The surface that this nanobody covered was mostly loop, with a short stretch of strand on one side and a bit of helix on another. It belonged to a DUF2442 domain-containing protein from Acidimicrobiia.

The target sequence was: MESEQLRPVVVEPRDDYRLWVRFNDGVEGEIDLSARVGRGVFKVWDEPGVFESVKIMPNRAICWTEEAELCADAVYLELTDKKPEEIMPGLRAYSDA

The starting nanobody was: QVQLVESGGGLVQAGGSLRLSCAASGYTSSIDVMGWYRQAPGKERELVAGIVVSTGYTYYADSVKGRFTISRDNAKNTVYLQMNSLKPEDTAVYYCAALIIDGLIVRYWGQGTQVTVSS

Folding the sequences together gives this model.
């Protein structure tokens, strides 16, 4: 069975700059984004409501603003502690166990 | 431009309830978050509750969790704050706010409605 490209399907903001994410393969979990607070493009989270307005974009990015976003693959690797080569599309046809 | 009109404030005894309403008009299709803030005399304005328009996600200040509920009526561009188990420390002017994230982050405010909780 051919696997599809990994993409987030649910994103939910949580207290203390934590984010719940579920992917189309059923992997889900909470990531802690508090280390980014006040830094660079994520300084926008200082405004009440901005962190909570997070959304998934058509390009798979997890976004708050045009500049403040997370890469979906990076989030998936954090949740699963997998290496990039383990999640590359098109290489999973032989990995059924 | 967004205009916000609050209603429902008043005087209530401790333990009582009030329901605030906020109707949004004008350029409302771009609103990302609607919410409530409050300001007691001599204090800074503080968040009470918010609701994300696109997802319906709600969030609350710790001091009001379990007592206050924010909700939204999409058809009327109206948000509500149901305030139960009111305490004297909830006494403040309550402001409706709308947040728009469109290149810049812009927040619009209503004029405020007084809530006074006597004990």
């Amino acid at each position: 069975m051919e696997s599809e490209q990994l993409r987030p399907v649910v994103v939910e903001p949580r207290d203390d700059y934590r984010l719940w994410v579920r992917f189309n393969d059923g992997v889900e979990g909470e990531i802690d984004l508090s280390a980014r607070v006040g830094r660079g493009v994520f300084k926008v989270w200082d405004e009440p409501g901005v962190f909570e307005s997070v959304k998934i974009m058509p390009n798979r990015a997890i976004c708050w603003t045009e500049e403040a976003e997370l890469c979906a693959d990076a989030v998936y690797l954090e949740l699963t502690d997998k290496k990039p080569e383990e999640i590359m599309p098109g290489l999973r046809a032989y990995s059924d166990a | 431009q967004v205009q916000l009109v609050e209603s429902g404030g008043g005087l209530v005894q401790a333990g009582g309830s009030l329901r605030l309403s906020c109707a949004a008009s004008g350029y409302t299709s771009s609103i990302d978050v609607m919410g409530w803030y409050r300001q007691a005399p001599g204090k800074e304005r503080e968040l009470v509750a918010g609701i994300v328009v696109s997802t319906g996600y709600t969030y609350y200040a710790d001091s009001v969790k379990g007592r206050f509920t924010i909700s939204r009526d999409n058809a009327k561009n109206t948000v509500y704050l149901q305030m139960n188990s009111l305490k004297p420390e909830d006494t403040a002017v309550y402001y409706c706010a709308a947040l728009i994230i469109d290149g810049l982050i812009v927040r619009y405010w209503g004029q405020g409605t007084q809530v006074t909780v006597s004990s």

Residues are numbered sequentially along each chain, without an antibody numbering scheme. The structures, and whether each change helped or hurt binding, were computed and never checked by experiment.

At the start, the binder's CDR3 laid Leu99, Ile101 and Ile105 over a patch formed by the target's Val44, Gly49, Val50 and Thr65, with the binder's Arg107 paired to target Glu47. From CDR2, Val52, Tyr57 and Tyr59 gathered around target Glu52, while framework Lys65 formed a salt bridge with target Asp15. Each candidate carried mutations in the binder and was compared with the best design so far.

The first candidate, Val33Ala, left predicted binding about unchanged. In CDR1, the valine had only grazed the target's Gly49 and Ser53. Alanine still brushed Ser53, and the binder's Tyr59 now rested on Gly49. Such a marginal side chain apparently had little to lose, and the starting design stayed in place.

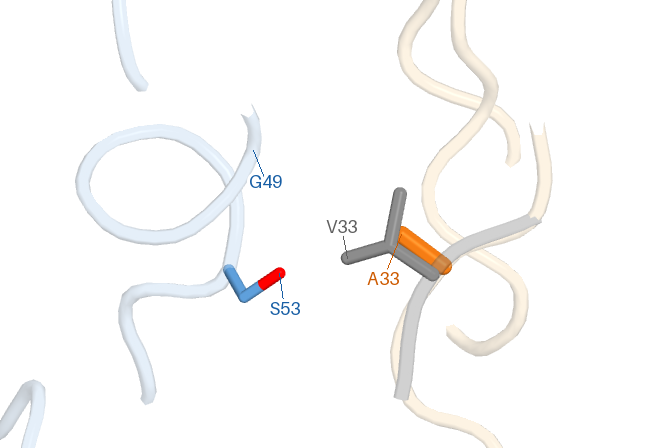
Val33Ala near the target's Gly49 and Ser53, with the old side chain in gray, the new one in orange and target residues in blue. Each close-up shows one of several predicted models, with close polar atoms joined by dashes; the text follows the consensus of the predictions, so the two can differ.

With Leu99Asn, the modelled interface deteriorated sharply. The leucine had lain against the target's Gly49 and Val50, and with asparagine the binder could not be placed reliably. A polar amide was probably a poor cover for that nonpolar patch.

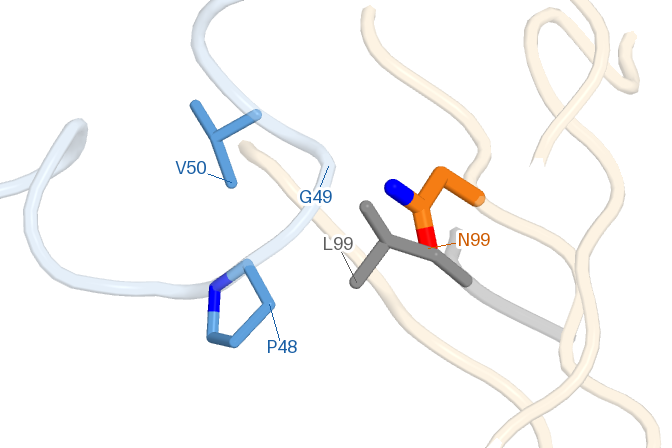
Leu99Asn with the target's Pro48, Gly49 and Val50.

Ser54Asp together with Asp102Gly came out ahead in the prediction and became the best design so far. Neither original residue had held a lasting contact. The new CDR2 aspartate just reached target Lys55, while the CDR3 glycine stayed clear of the target. The binder's Val33 settled onto target Gly49, and its Leu99 lost touch with target Val50. Charge attraction or a more flexible loop might have helped, but the two mutations could not be separated.

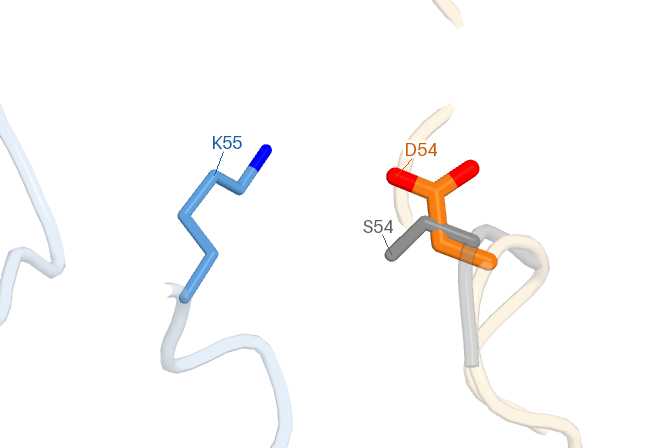
Ser54Asp beside the target's Lys55.

The next candidate, Tyr59Gln, was predicted to bind much worse. The tyrosine had leaned on target Glu52, and no dependable pose emerged without it. An aromatic ring offers a broad face to the carbon portion of a glutamate, which a slender, polar glutamine presumably could not supply.

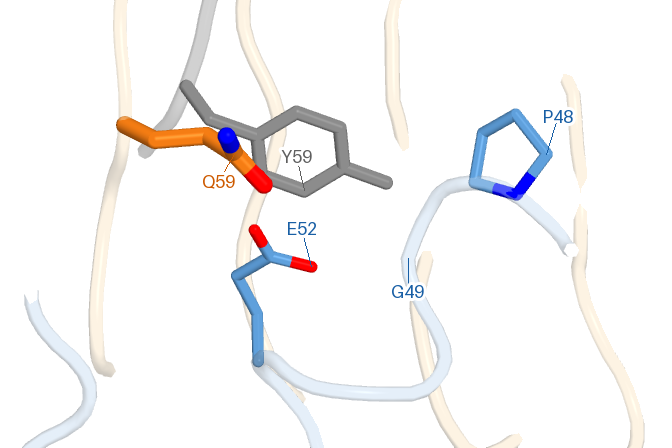
Tyr59Gln with the target's Pro48, Gly49 and Glu52.

For Gly102Thr, the predicted effect was negative. Neither residue engaged the target steadily, and the binder's Leu99 even regained target Val50, so the contacts did not explain the loss. Glycine may have allowed a CDR3 shape that was harder for a branched residue to adopt.

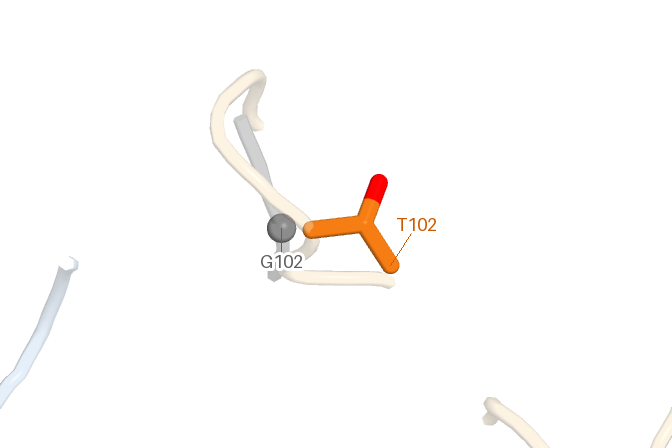
Gly102Thr, with no target residue near enough to be drawn.

Combining Ile101Val with Arg107Tyr greatly reduced predicted binding. The isoleucine had touched target Val50, while the arginine had made both a salt bridge to target Glu47 and a hydrogen bond to the backbone of target Pro48. Valine shortened the nonpolar reach and tyrosine removed the charge; either might explain why no convincing complex was found.

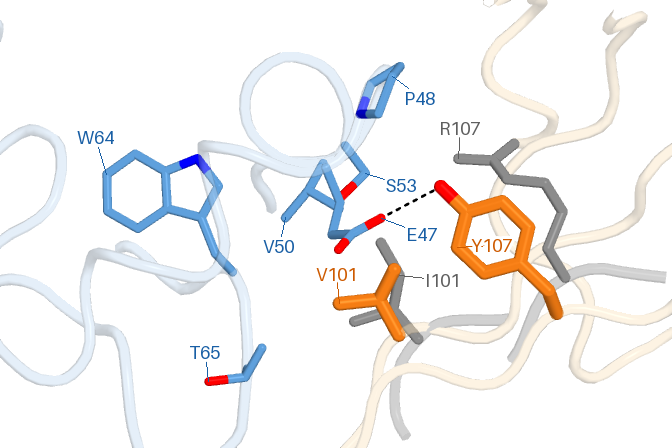
Ile101Val and Arg107Tyr with target residues including Glu47, Pro48, Val50 and Thr65.

Asp32Asn improved the modelled interface and was carried forward. This CDR1 aspartate had formed a salt bridge with target Lys55, whereas asparagine merely skimmed target Ser53. Losing a salt bridge was no obvious route to a gain. Perhaps an exposed ion pair was worth little, and a neutral residue sat more comfortably against an acidic protein.

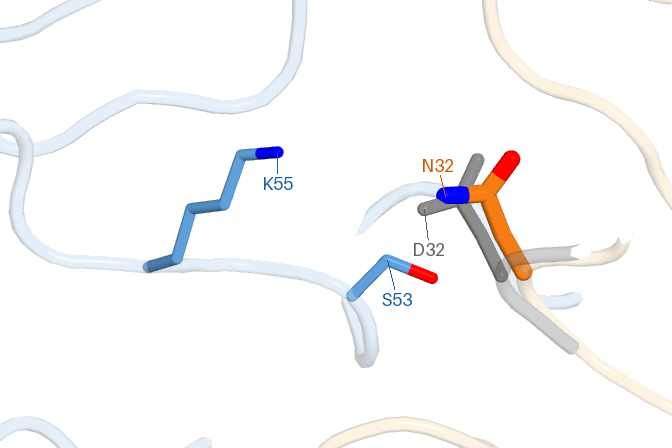
Asp32Asn near the target's Ser53 and Lys55.

Val52Tyr came out far behind in the prediction. The binder's valine had nestled against the target's Glu52 and Ser53, and the tyrosine version had no trustworthy pose. The large ring probably needed more room than this spot offered.

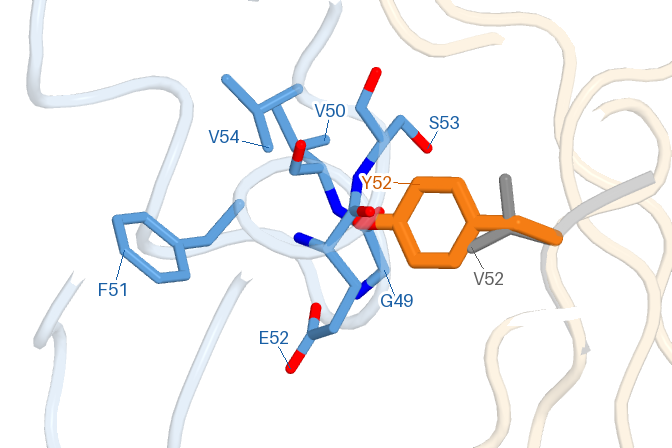
Val52Tyr laid onto the earlier design's pose, with the target's Gly49 through Val54.

Pairing Tyr57Phe with Arg107Ile had a strongly negative predicted effect. The tyrosine had pressed on the target's Pro13 and Glu52 and hydrogen-bonded to the Pro13 backbone. Phenylalanine lacked its hydroxyl, and isoleucine could not reproduce the arginine's bonds to the target's Glu47 and Pro48. The placement became uncertain, possibly because polar anchors on both sides went at once.

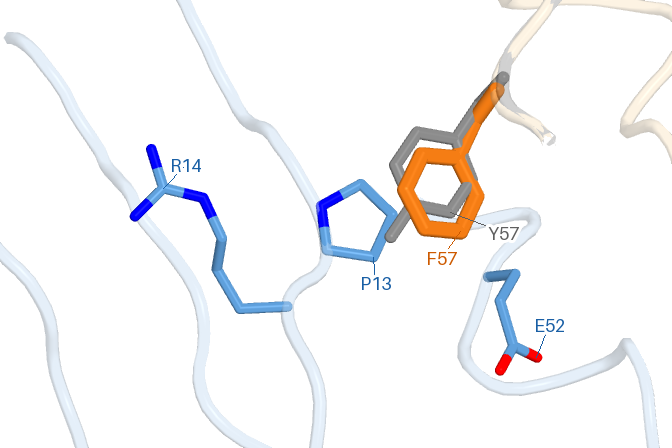
Tyr57Phe laid onto the earlier design's pose, with the target's Pro13, Arg14 and Glu52.

The candidate with Val52Arg and Arg107Leu was predicted to bind far worse, and it gave no reliable pose. An arginine near target Glu52 might sound attractive, but it put a long, charged chain where a compact valine had fitted. Leucine meanwhile gave up the salt bridge to target Glu47, so either mutation could have been responsible.

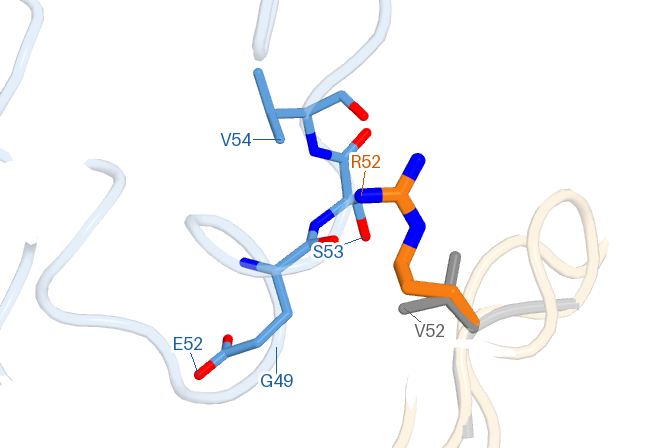
Val52Arg laid onto the earlier design's pose, with the target's Gly49, Glu52, Ser53 and Val54.

Under Val52Ile and Leu99Thr, the modelled interface deteriorated severely. Isoleucine added just one carbon where valine had met the target's Glu52 and Ser53, and threonine was shorter and more polar than the leucine over target Gly49. With no credible pose and two changes, it remained open whether isoleucine alone would have fitted.

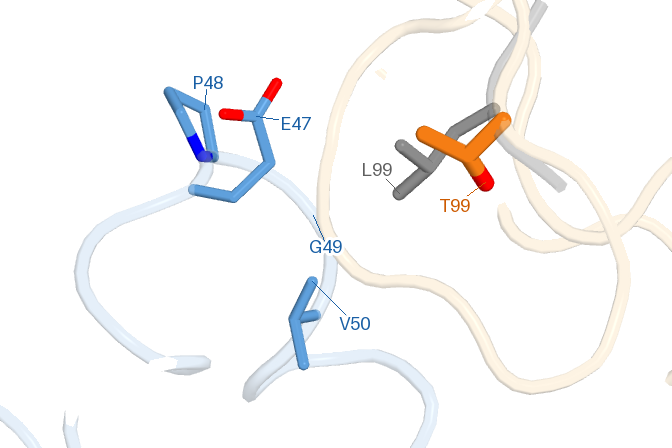
Leu99Thr laid onto the earlier design's pose, with the target's Glu47, Pro48, Gly49 and Val50.

Tyr57Phe with Tyr59Leu reduced predicted binding. Phenylalanine still lay on the target's Pro13 and Glu52 but lost the backbone hydrogen bond. Leucine kept target Glu52 but no longer reached target Gly49, as the tyrosine by then did. Nonpolar replacements thus seemed able to preserve the pose while each gave up a contact.

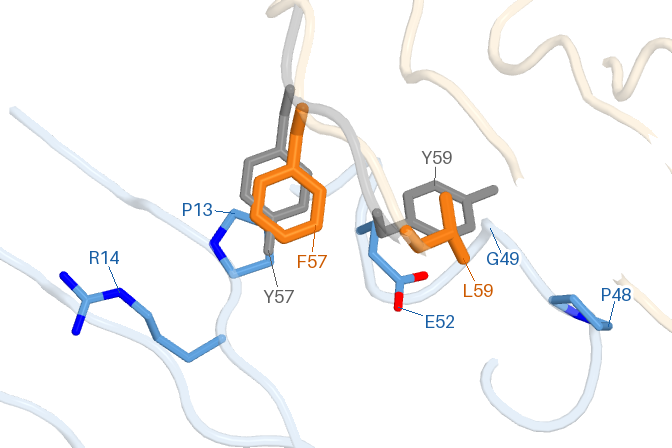
Tyr57Phe and Tyr59Leu with the target's Pro13, Arg14, Pro48, Gly49 and Glu52.

Next came Val33Asn with Val52His, which fell far behind in the prediction. One valine had rested on target Gly49 and the other on the target's Glu52 and Ser53. Both became more polar, and histidine added bulk as well, which may be why the binder no longer found a definite position.

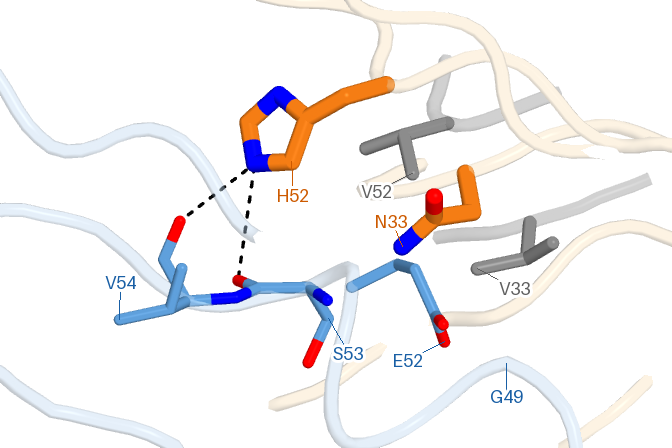
Val33Asn and Val52His with the target's Gly49, Glu52, Ser53 and Val54.

Predicted binding was heavily reduced by Leu99Tyr. In place of leucine's close fit on target Gly49, there was no well-defined complex. Since the smaller asparagine had also fared badly, this position appeared to need both nonpolar character and roughly leucine's shape.

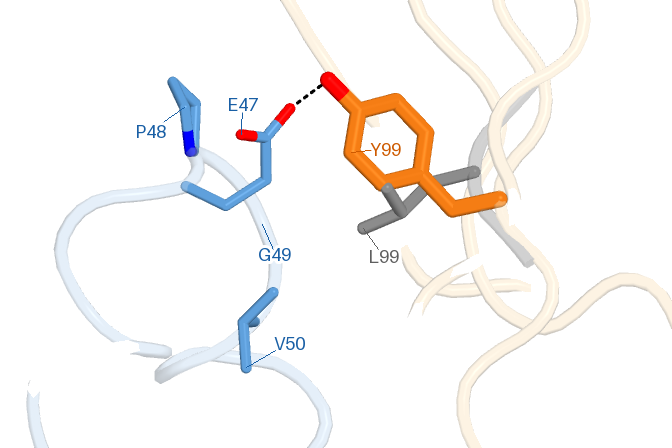
Leu99Tyr with the target's Glu47, Pro48, Gly49 and Val50.

Leu99Arg plus Arg107Gly had a large negative effect in the prediction. The pair put a charge where leucine had covered target Gly49 and removed the side chain that had held the target's Glu47 and Pro48. The pose was left in doubt, suggesting that an arginine elsewhere in CDR3 was no substitute.

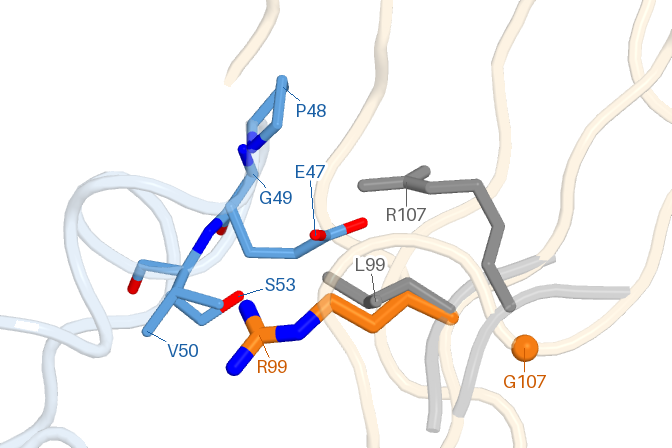
Leu99Arg and Arg107Gly laid onto the earlier design's pose, with target residues including Glu47, Pro48, Gly49 and Val50.

With Gly102Thr and Ile105Phe, the nanobody was predicted to bind much worse. The isoleucine had fitted against the target's Val44 and Val50, position 102 had made no stable contact, and the variant could not be positioned with confidence. Threonine alone had cost less in an earlier design, hinting that the rigid ring added to the damage.

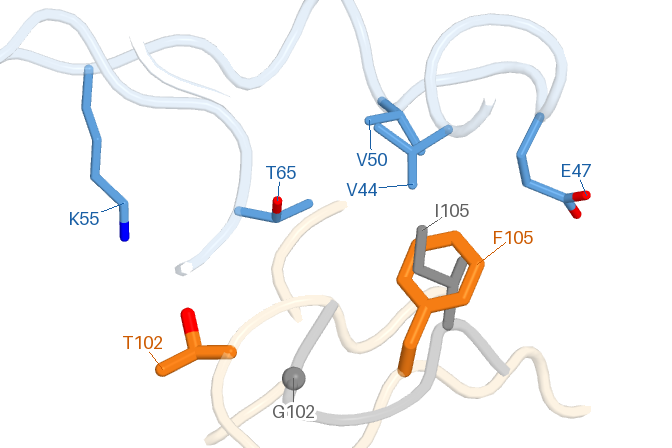
Gly102Thr and Ile105Phe with the target's Val44, Glu47, Val50, Lys55 and Thr65.

Tyr57Phe alongside Leu99Gln made the modelled interface deteriorate steeply. Phenylalanine kept its packing on the target's Pro13 and Glu52 but not the hydrogen bond. Glutamine traded contact with target Gly49 for a hydrogen bond to the backbone of target Pro48, and the binder's Ile105 picked up target Glu47. These new contacts apparently did not repay what was lost.

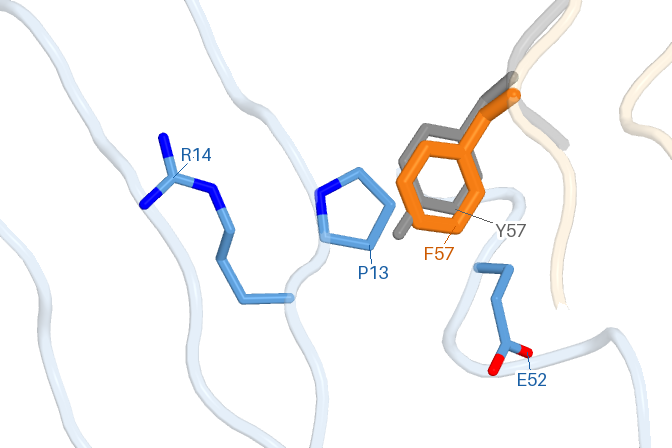
Tyr57Phe with the target's Pro13, Arg14 and Glu52.

Val33Ala combined with Leu104Lys was predicted to bind better and became the best design so far. Alanine gave up valine's contact with target Gly49 and lightly touched target Ser53, while the binder's framework Leu47 came to rest on target Pro48. Neither residue at CDR3 position 104 made a lasting contact, though lysine may have suited the target's overall negative charge. Val33Ala had been neutral alone, but in a different background, so the credit could not be assigned.

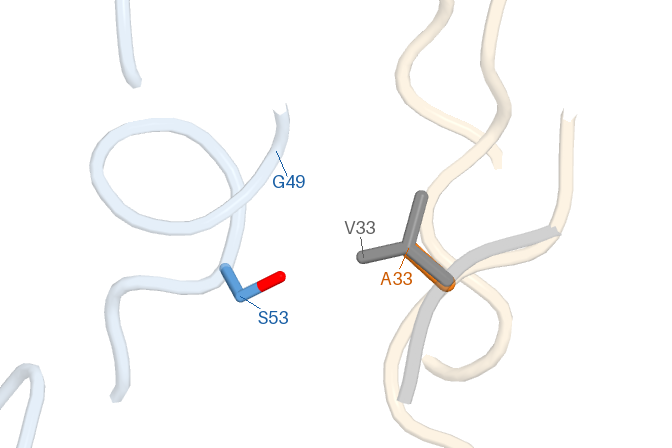
Val33Ala near the target's Gly49 and Ser53.

That candidate was the best overall, carrying Asp32Asn, Val33Ala, Ser54Asp, Asp102Gly and Leu104Lys. It was predicted to bind far better than the start, although confidence in its modelled interface was only moderate.

Its sequence was: QVQLVESGGGLVQAGGSLRLSCAASGYTSSINAMGWYRQAPGKERELVAGIVVDTGYTYYADSVKGRFTISRDNAKNTVYLQMNSLKPEDTAVYYCAALIIGGKIVRYWGQGTQVTVSS

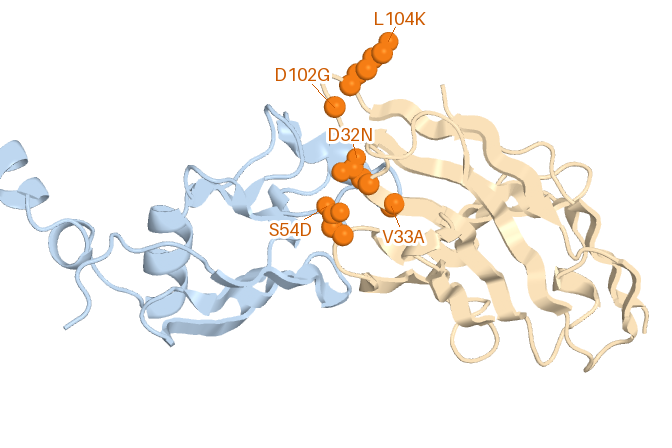
The whole final complex, with the target in pale blue, the binder in pale orange and the side chains that differ from the start as orange spheres.

So what did this target want? The predictions favored medium-sized aliphatic side chains over its nonpolar patch: the binder's Leu99 on Gly49 and Val50, Ile101 on Val50 and Thr65, and Ile105 on Val44 and Val50. Beside these, framework Tyr37 and Leu47 covered target Pro48. Around target Glu52, they favored a compact valine at binder position 52 and tyrosines at 57 and 59, with Tyr57 also bonding to the target's Pro13 backbone. The binder's Arg107 and Lys65 supplied positive partners for the target's Glu47 and Asp15. Support was most direct for binder positions 52, 59 and 99, since 57, 101, 105 and 107 changed only in pairs and Lys65 was never varied.

The predictions disfavored polar or aromatic residues at binder position 99, bulk at 52, a polar chain in place of the ring at 59, threonine for glycine at 102, and every combination that removed Arg107. What they favored was keeping the central contacts intact while adjusting residues at or beyond the rim of the interface.